# Reviewing an antibody Fv against an alphaproteobacterial MmcQ/YjbR family DNA-binding protein

Target: MAVEIARVKALIATLPAVSSAPHFHRTAYRTPRKTFATLDEAGNDLNLMFDPDHRDFFCAQVPDAFSPVPGGWGRMGATRCDLAVVDEATLLSALTAAHRLAAPRTRRGPDRRA

Starting Fv: VH: QVQLQQPGTDLVKPGASVKLSCKASGYFDDEAFVHWVKQRPGQGLEWIGNINPLSGFVNQNEKFKNKATLTVDKSSSTAYMHLSSLTSEDSAVYYCAIVELYGQYWGQGTTLTVSS VL: DIVMTQSQKFMSTSVGDRVSVTCKASQNVLNLLAWYQQKPGQSPKALIYSASRRYSGVPDRFTGSGSGTDFTLTISDVQSEDLTEYFCEQHYSSPNTFGGGTKLEIK

Computed backbone of the complex, before any changes:
């Protein structure tokens, strides 16, 4: 099931403290700390700035939709999402994870709940 | 830590259908997928597919497209696999598993016997 | 479909030994490979993800290595409970596929 570009933007709008800027033919979406996603509207894909663990998880669960970005970015965890294939709930989970990973450094992640 | 409950055995006649259940002990994580795996006696494991338990979206092995239908009931935290037009080739142990970012939790399996 | 080959169906070893189980993919699967243990009458237990990462609770004696097409699960200081069956699984390309299994037996 595909996710349209307008729906991708709507999902990103639900995330706190997001700004956007052009980046070549893509739109970069940022937290105050760093970019967490880039969108290629013409190519119908989204790059997510994951760590290697999240890259591997999404690529394993939905291999038709997620693949490592080629090269050094991919080795660090950057992951391409094919918007023609992914479902909206999975995409929101992926966006939320990337946004969380890019959040300002005062976060208390899973360790705080222990 | 999620625990999965599957019925231990099911005996059915050829040509019938069966709906196998996989009940989770807690809520589904938003980064979790439910997988189904077939194992025939003395043989390896065969992946049937997975399902996103929050959306119901299915990624399925094409081999099982006309055999297995995966669904989920979010209110009861239960995943289901419907097997149709049963033959002796469908006699197997069927496992469900929840795969999360840092964990995998397997049910004990349902032994399905298709007997004429 | 990507074929996962475990060329040794049976391997003999002794408690305290070091043993390596191999798995070969018919094409590049990057590091998207898992290892499972299965004892008779039980469900599989996931040991390794991403080729080399242990799941929580898996003893340090289990080590995964390799990438691309050639993968190895090494068990150092084999224990009696390790004398059972091991499967690899790729999840790089749909459908996920498993190796045929390798049973470790007492020598």
């Amino acid at each position: 099931m595909a996710v349209e570009i307008a729906r991708v933007k709507a999902l990103i709008a639900t995330l706190p403290a997001v700004s956007s800027a052009p980046h070549f033919h893509r739109t970069a979406y940022r937290t105050p700390r760093k970019t967490f996603a880039t969108l290629d509207e013409a190519g119908n894909d989204l790059n997510l700035m994951f760590d290697p663990d999240h890259r591997d998880f999404f690529c394993a669960q939905v291999p038709d939709a997620f693949s490592p970005v080629p090269g050094g970015w991919g080795r660090m965890g950057a992951t391409r999402c094919d918007l023609a294939v992914v479902d909206e709930a999975t995409l929101l989970s992926a966006l939320t994870a990337a946004h969380r990973l890019a959040a300002p450094r005062t976060r208390r992640g899973p360790d705080r709940r222990a | 830590q999620v625990q999965l409950q599957q019925p231990g055995t099911d005996l059915v006649k050829p040509g019938a259908s069966v709906k196998l259940s996989c009940k989770a002990s807690g809520y589904f994580d938003d980064e979790a997928f439910v997988h189904w795996v077939k194992q025939r006696p003395g043989q390896g494991l065969e992946w049937i597919g997975n399902i996103n338990p929050l959306s119901g979206f299915v990624n399925q092995n094409e081999k099982f497209k006309n055999k297995a239908t995966l669904t989920v009931d979010k209110s009861s935290s239960t995943a289901y696999m419907h097997l149709s037009s049963l033959t002796s080739e469908d006699s197997a142990v069927y496992y469900c598993a929840i795969v999360e970012l840092y964990g995998q939790y397997w049910g004990q399996g349902t032994t399905l016997t298709v007997s004429s | 479909d990507i074929v996962m080959t475990q060329s040794q169906k049976f391997m003999s070893t002794s408690v305290g030994d070091r043993v390596s189980v191999t798995c070969k993919a018919s094409q590049n699967v990057l590091n998207l490979l898992a290892w499972y243990q299965q004892k008779p009458g039980q469900s599989p237990k996931a040991l390794i993800y991403s080729a080399s990462r242990r799941y929580s609770g898996v003893p340090d004696r289990f080590t995964g290595s390799g990438s691309g097409t050639d993968f190895t699960l090494t068990i150092s200081d084999v224990q009696s409970e390790d004398l059972t069956e091991y499967f690899c699984e790729q999840h790089y390309s749909s459908p996920n596929t498993f190796g045929g299994g390798t049973k470790l037996e007492i020598k």

The site centers on the target's D53–Q61 helix, flanked by loop residues and a second helical face bearing T90, S93 and R100. The heavy chain (HC) surrounds Q61, while the light chain (LC) gathers around D56 and A60. Fv residues carry HC or LC and are numbered sequentially along each chain; unprefixed residues are the target's.

Nothing here has been made or tested: all structures and binding effects are predictions. Each trial modifies the template, the best design so far.

## 1. HC S55T/N59D

Variant HC S55T/N59D is predicted to be a severely compromised binder. In the template, HC S55 hydrogen-bonds to D87 and HC N59 grazes Q61 and V62. The variant has no reliable pose. Branching beside D87 or added negative charge could be responsible.

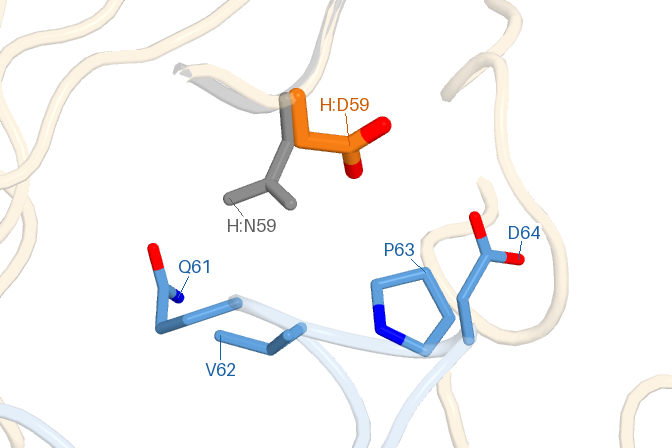
HC N59D laid onto the template's pose near Q61, V62 and P63, with the old side chain gray, the new one orange and target residues blue. In every panel, a dashed line is a polar contact in that particular model; only those that persist from model to model count as bonds in the text.

## 2. HC A32Y/LC L32Y

As far as binding goes, HC A32Y/LC L32Y is predicted to be roughly neutral. HC Y32 only brushes F57, as alanine does. LC Y32 keeps the packing on D56, adds a hydrogen bond to it and reaches C59. The HC D30 backbone bond to S93 disappears, perhaps offsetting those gains. The template stays.

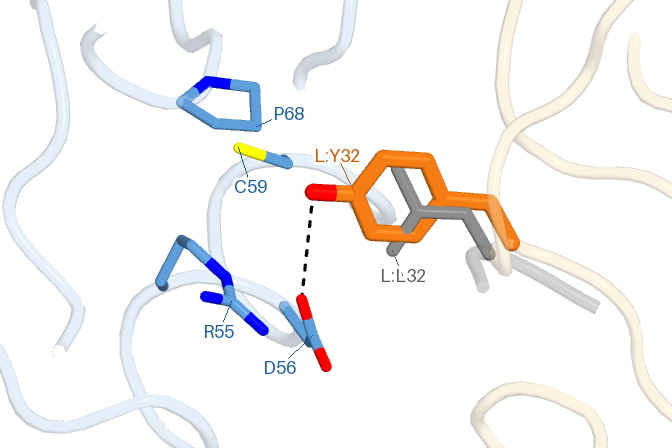
LC L32Y with R55, D56, C59 and P68.

## 3. HC N50Y

Swapped into the template, HC N50Y greatly impairs predicted binding. The CDR-H2 asparagine hydrogen-bonds to the Q61 backbone, and with tyrosine no credible complex emerges. The ring probably cannot fit so close to the target's main chain.

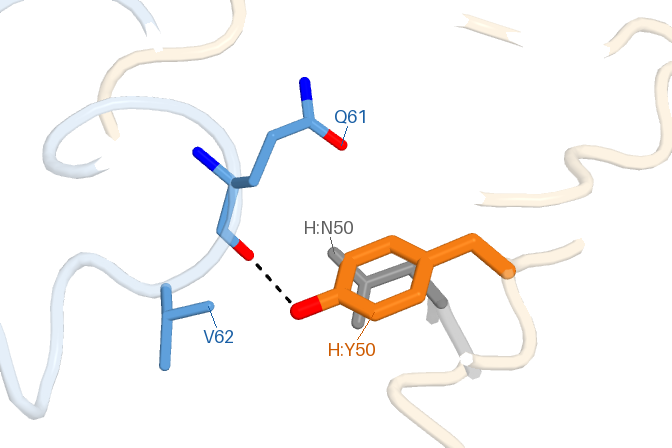
HC N50Y beside Q61 and V62.

## 4. HC F57V/LC S93V

Variant HC F57V/LC S93V is modelled as a weaker binder. HC F57 lies against M1 and D87, whereas the shorter valine reaches only D87. LC V93 gives up serine's faint contact with P63, and HC V99 stops packing on Q61. Reduced surface coverage plausibly explains the decline.

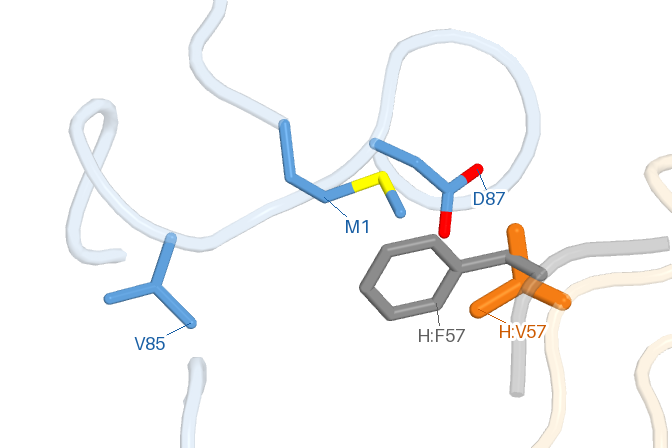
HC F57V with M1, V85 and D87.

## 5. HC A32L/LC S94D

For target binding, HC A32L/LC S94D is computed to be highly detrimental. HC A32 skims F57, and LC S94 skims P63 and D64. The variant finds no dependable pose. Since HC position 32 accepted a bulky tyrosine, repulsion between the new aspartate and D64 is a reasonable but unisolated suspect.

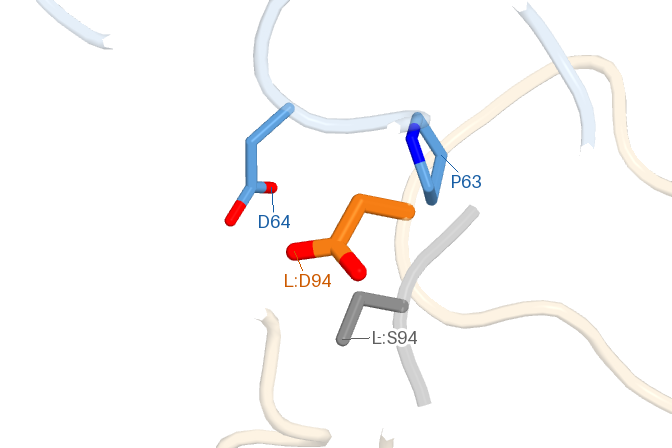
LC S94D next to P63 and D64.

## 6. HC F33I/LC L30R

Introducing HC F33I/LC L30R sharply reduces predicted binding. The template's HC F33 covers F57, Q61 and V62, while LC L30 rests on P68. The variant's placement is uncertain. Losing the broad, central ring may matter most, though this pair cannot establish that.

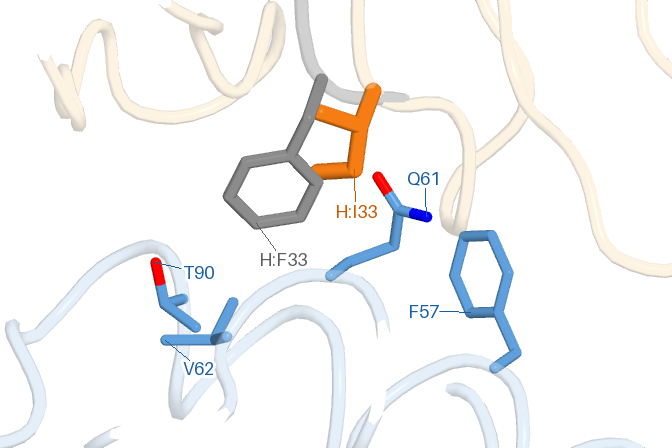
HC F33I among F57, Q61, V62 and T90.

## 7. LC H91L

Variant LC H91L is predicted to be an improved binder and becomes the template. Both histidine and leucine pack on A60 from CDR-L3. Alanine's methyl group offers no polar partner, so a nonpolar neighbor probably suits it better.

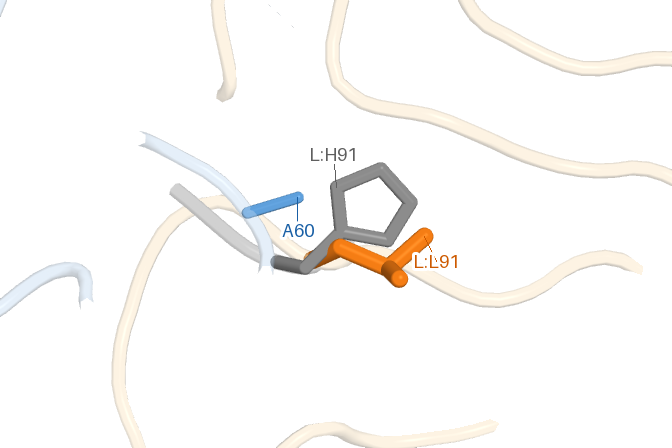
LC H91L against A60.

## 8. HC N50Q/LC R53H

In binding terms, HC N50Q/LC R53H is expected to be detrimental and is not kept. HC Q50 retains the bond to the Q61 backbone and adds packing there. LC H53, shorter and mostly uncharged, replaces arginine's salt bridge to D53 with a glancing contact. That loss is the likelier cause.

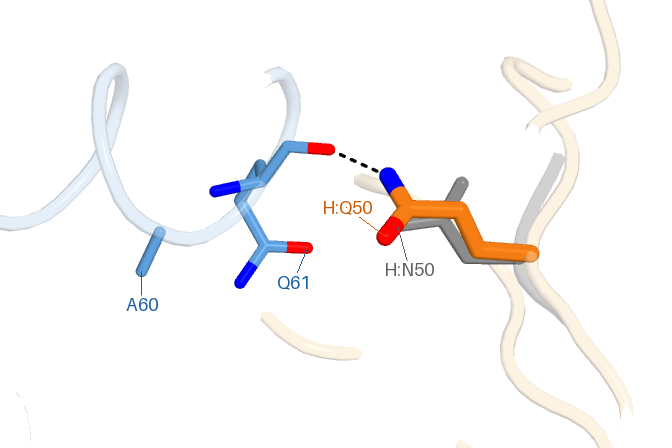
HC N50Q with A60 and Q61.

## 9. HC A32P/S55E

Placed in the template, HC A32P/S55E severely impairs modelled binding, leaving no trustworthy pose. Glutamate puts a negative charge where HC S55 hydrogen-bonds to the acidic D87. Proline, replacing an alanine at the edge of F57, could also distort CDR-H1.

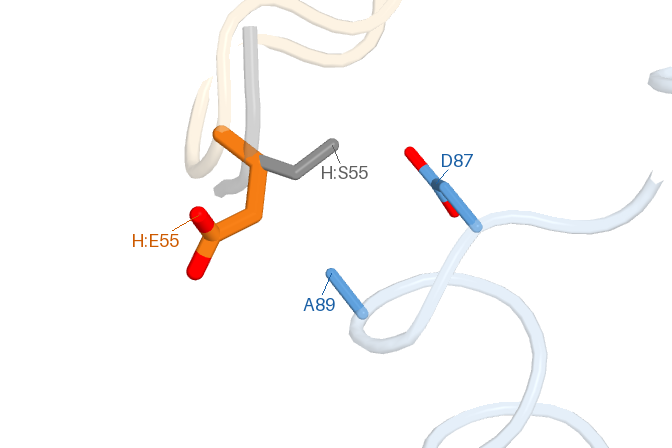
HC S55E near D87 and A89.

## 10. HC N50D/N59D

Variant HC N50D/N59D is predicted to be a far poorer binder, with no settled position on the target. Both asparagines sit by Q61, and aspartate lacks the amide donor that HC N50 can offer its backbone. Two nearby carboxylates may also be costly to bury. HC N59D has now accompanied two large losses, though never alone.

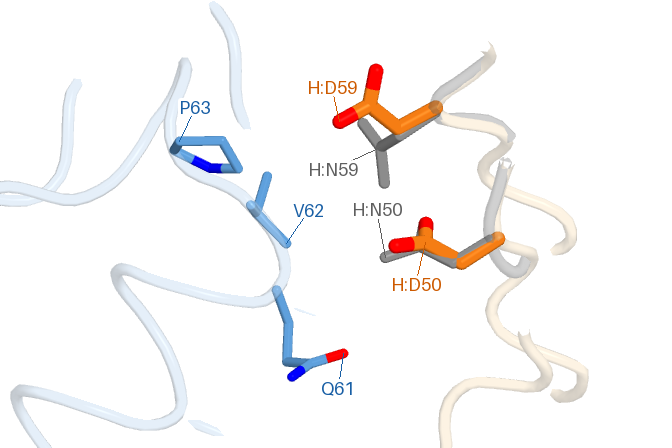
HC N50D/N59D laid onto the template's pose by Q61, V62 and P63.

## 11. HC F57N/LC Y49L

As far as binding goes, HC F57N/LC Y49L is predicted to be very damaging. It removes the ring covering M1 and D87, plus a framework tyrosine that grazes D53. No convincing complex remains. Together with trial 4, this suggests that HC position 57 needs a large hydrophobic surface.

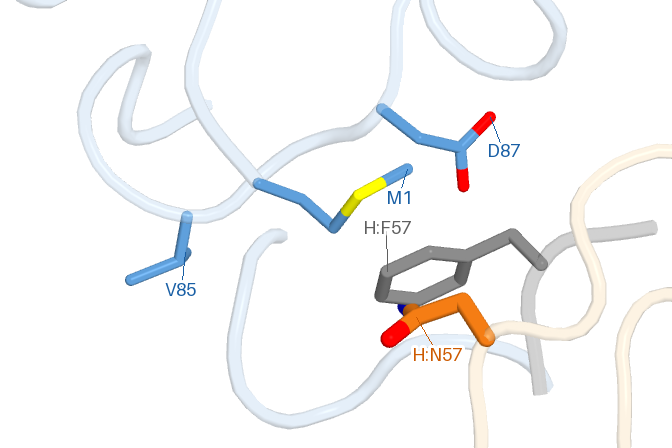
HC F57N facing M1, V85 and D87.

## 12. LC L30R/Y92N

Swapped into the template, LC L30R/Y92N boosts predicted binding, and both mutations carry forward. LC R30 packs on P68 as leucine does, and LC N92 remains marginal to P63, so the contacts do not explain the gain. Arginine's acceptance here points to HC F33I as the problem in trial 6.

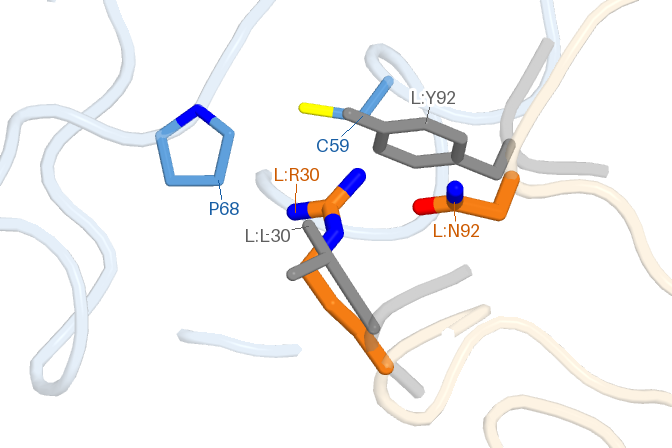
LC L30R/Y92N with C59 and P68.

## 13. HC E31L/V99H

Variant HC E31L/V99H is modelled as a stronger binder and becomes the template. In CDR-H1, HC L31 trades the salt bridge to R100 for packing on F57, F58 and S93. In CDR-H3, HC V99 by now only brushes F57 and Q61, while histidine packs on Q61 and hydrogen-bonds to it. Covering the aromatic patch and engaging the glutamine could each contribute.

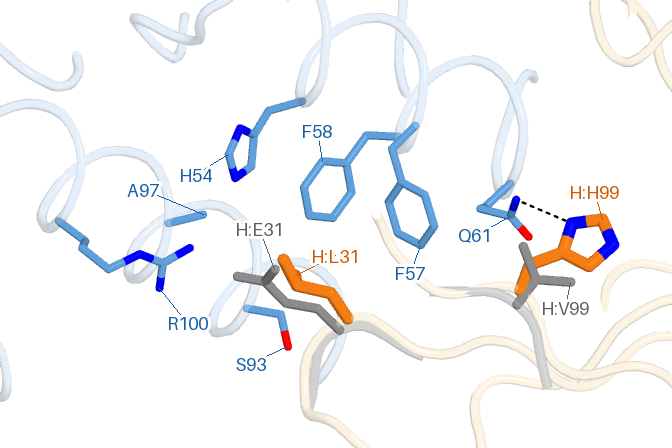
HC E31L/V99H with F57, F58, Q61, S93 and R100.

## 14. HC F33I/LC L32G

For binding, HC F33I/LC L32G is computed to be strongly detrimental, and the template stands. HC I33 keeps Q61 but loses F57 and V62. LC G32 abandons leucine's packing on D56 and C59, and the HC D30 bond to S93 also goes. Both chains appear to leave gaps along the central helix.

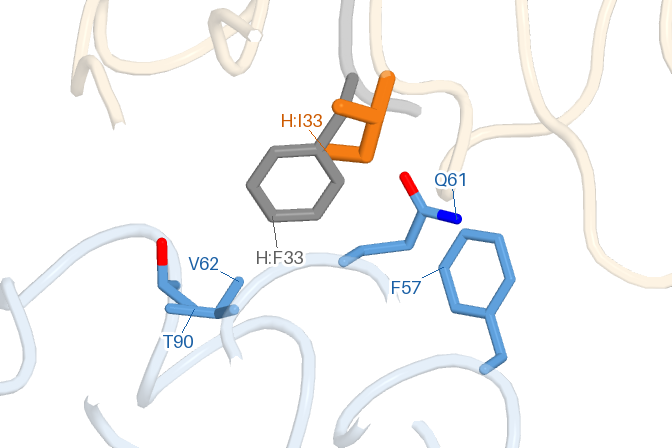
HC F33I with F57, Q61, V62 and T90.

## 15. HC S55K/L101N

Introducing HC S55K/L101N greatly weakens predicted binding. Despite its complementary charge, HC K55 loses serine's bond to D87 and finds no stable partner. HC N101 keeps leucine's contacts with D53, H54 and F57 and adds a bond to H54, but may be too polar beside F57.

Elsewhere, HC Y102 loses its bond to D53, HC L31 exchanges F57 for A97, and HC N52 gains a bond to S93. The new contacts apparently do not compensate.

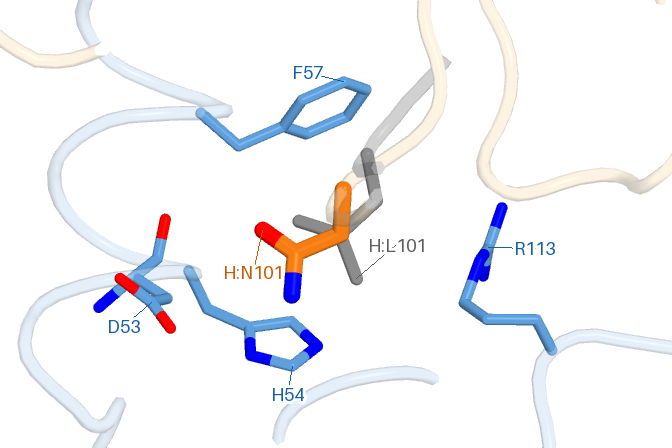
HC L101N with D53, H54 and F57.

## 16. HC N50K/L101M

Variant HC N50K/L101M is predicted to be a compromised binder and is set aside. HC K50 keeps the Q61 backbone bond, adds one to A60 and packs on Q61. HC M101 preserves leucine's contacts, and LC L32 gains A60. However, HC D30 and HC L31 lose S93, and HC N52 loses its bond to T90. The longer side chains may push the Fv off that second face.

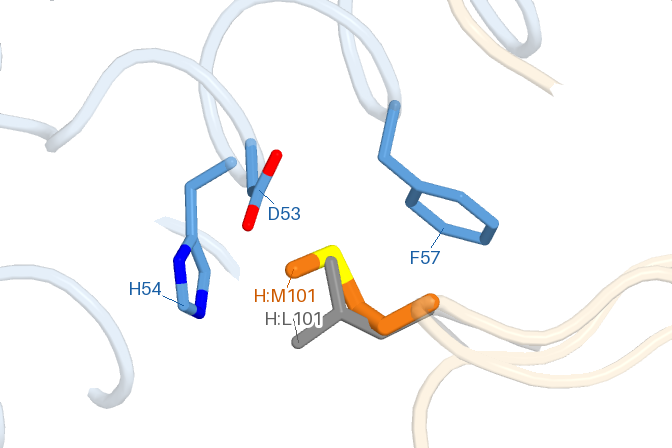
HC L101M against D53, H54 and F57.

## The resulting design

The best design is the template from trial 13, carrying HC E31L/V99H and LC L30R/H91L/Y92N. It has a confidently modelled interface and is predicted to bind far better than the starting Fv.

Final Fv: VH: QVQLQQPGTDLVKPGASVKLSCKASGYFDDLAFVHWVKQRPGQGLEWIGNINPLSGFVNQNEKFKNKATLTVDKSSSTAYMHLSSLTSEDSAVYYCAIHELYGQYWGQGTTLTVSS VL: DIVMTQSQKFMSTSVGDRVSVTCKASQNVRNLLAWYQQKPGQSPKALIYSASRRYSGVPDRFTGSGSGTDFTLTISDVQSEDLTEYFCEQLNSSPNTFGGGTKLEIK

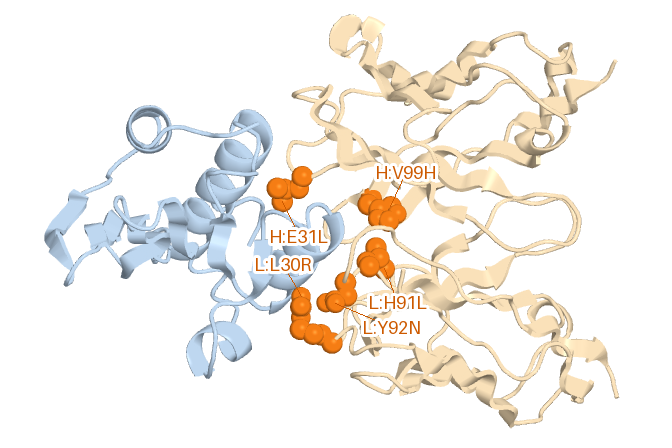
The final complex, with the target pale blue, the Fv pale orange and side chains that differ from the start as orange spheres.

## What this target wants

The predictions favor hydrophobic cover along the central helix: HC L31 on F57 and F58, the HC F33 ring across F57, Q61 and V62, HC L101 by H54 and F57, and LC L91 on A60. Of the accepted mutations, only LC H91L was tried alone. At the edges, the models favor aromatic HC F57 over M1 and D87, accept LC R30 on P68, and tolerate leucine or tyrosine at LC position 32.

Polar contacts appear to need a close fit. Q61 takes hydrogen bonds from HC H35, HC H99 and the compact HC N50. D53 pairs with LC R53 and HC Y102, and D56 with LC N31 and LC S50. On the second face, HC S55 meets D87, HC N52 meets T90 and the HC D30 backbone meets S93. The R100 salt bridge seems dispensable.

The predictions argue against a bulky ring at HC position 50 and, less directly, against replacing HC S55, shrinking either interface phenylalanine, or placing acids near Q61, D64 or D87. They also caution against adding local hydrogen bonds at the expense of contacts elsewhere in the site.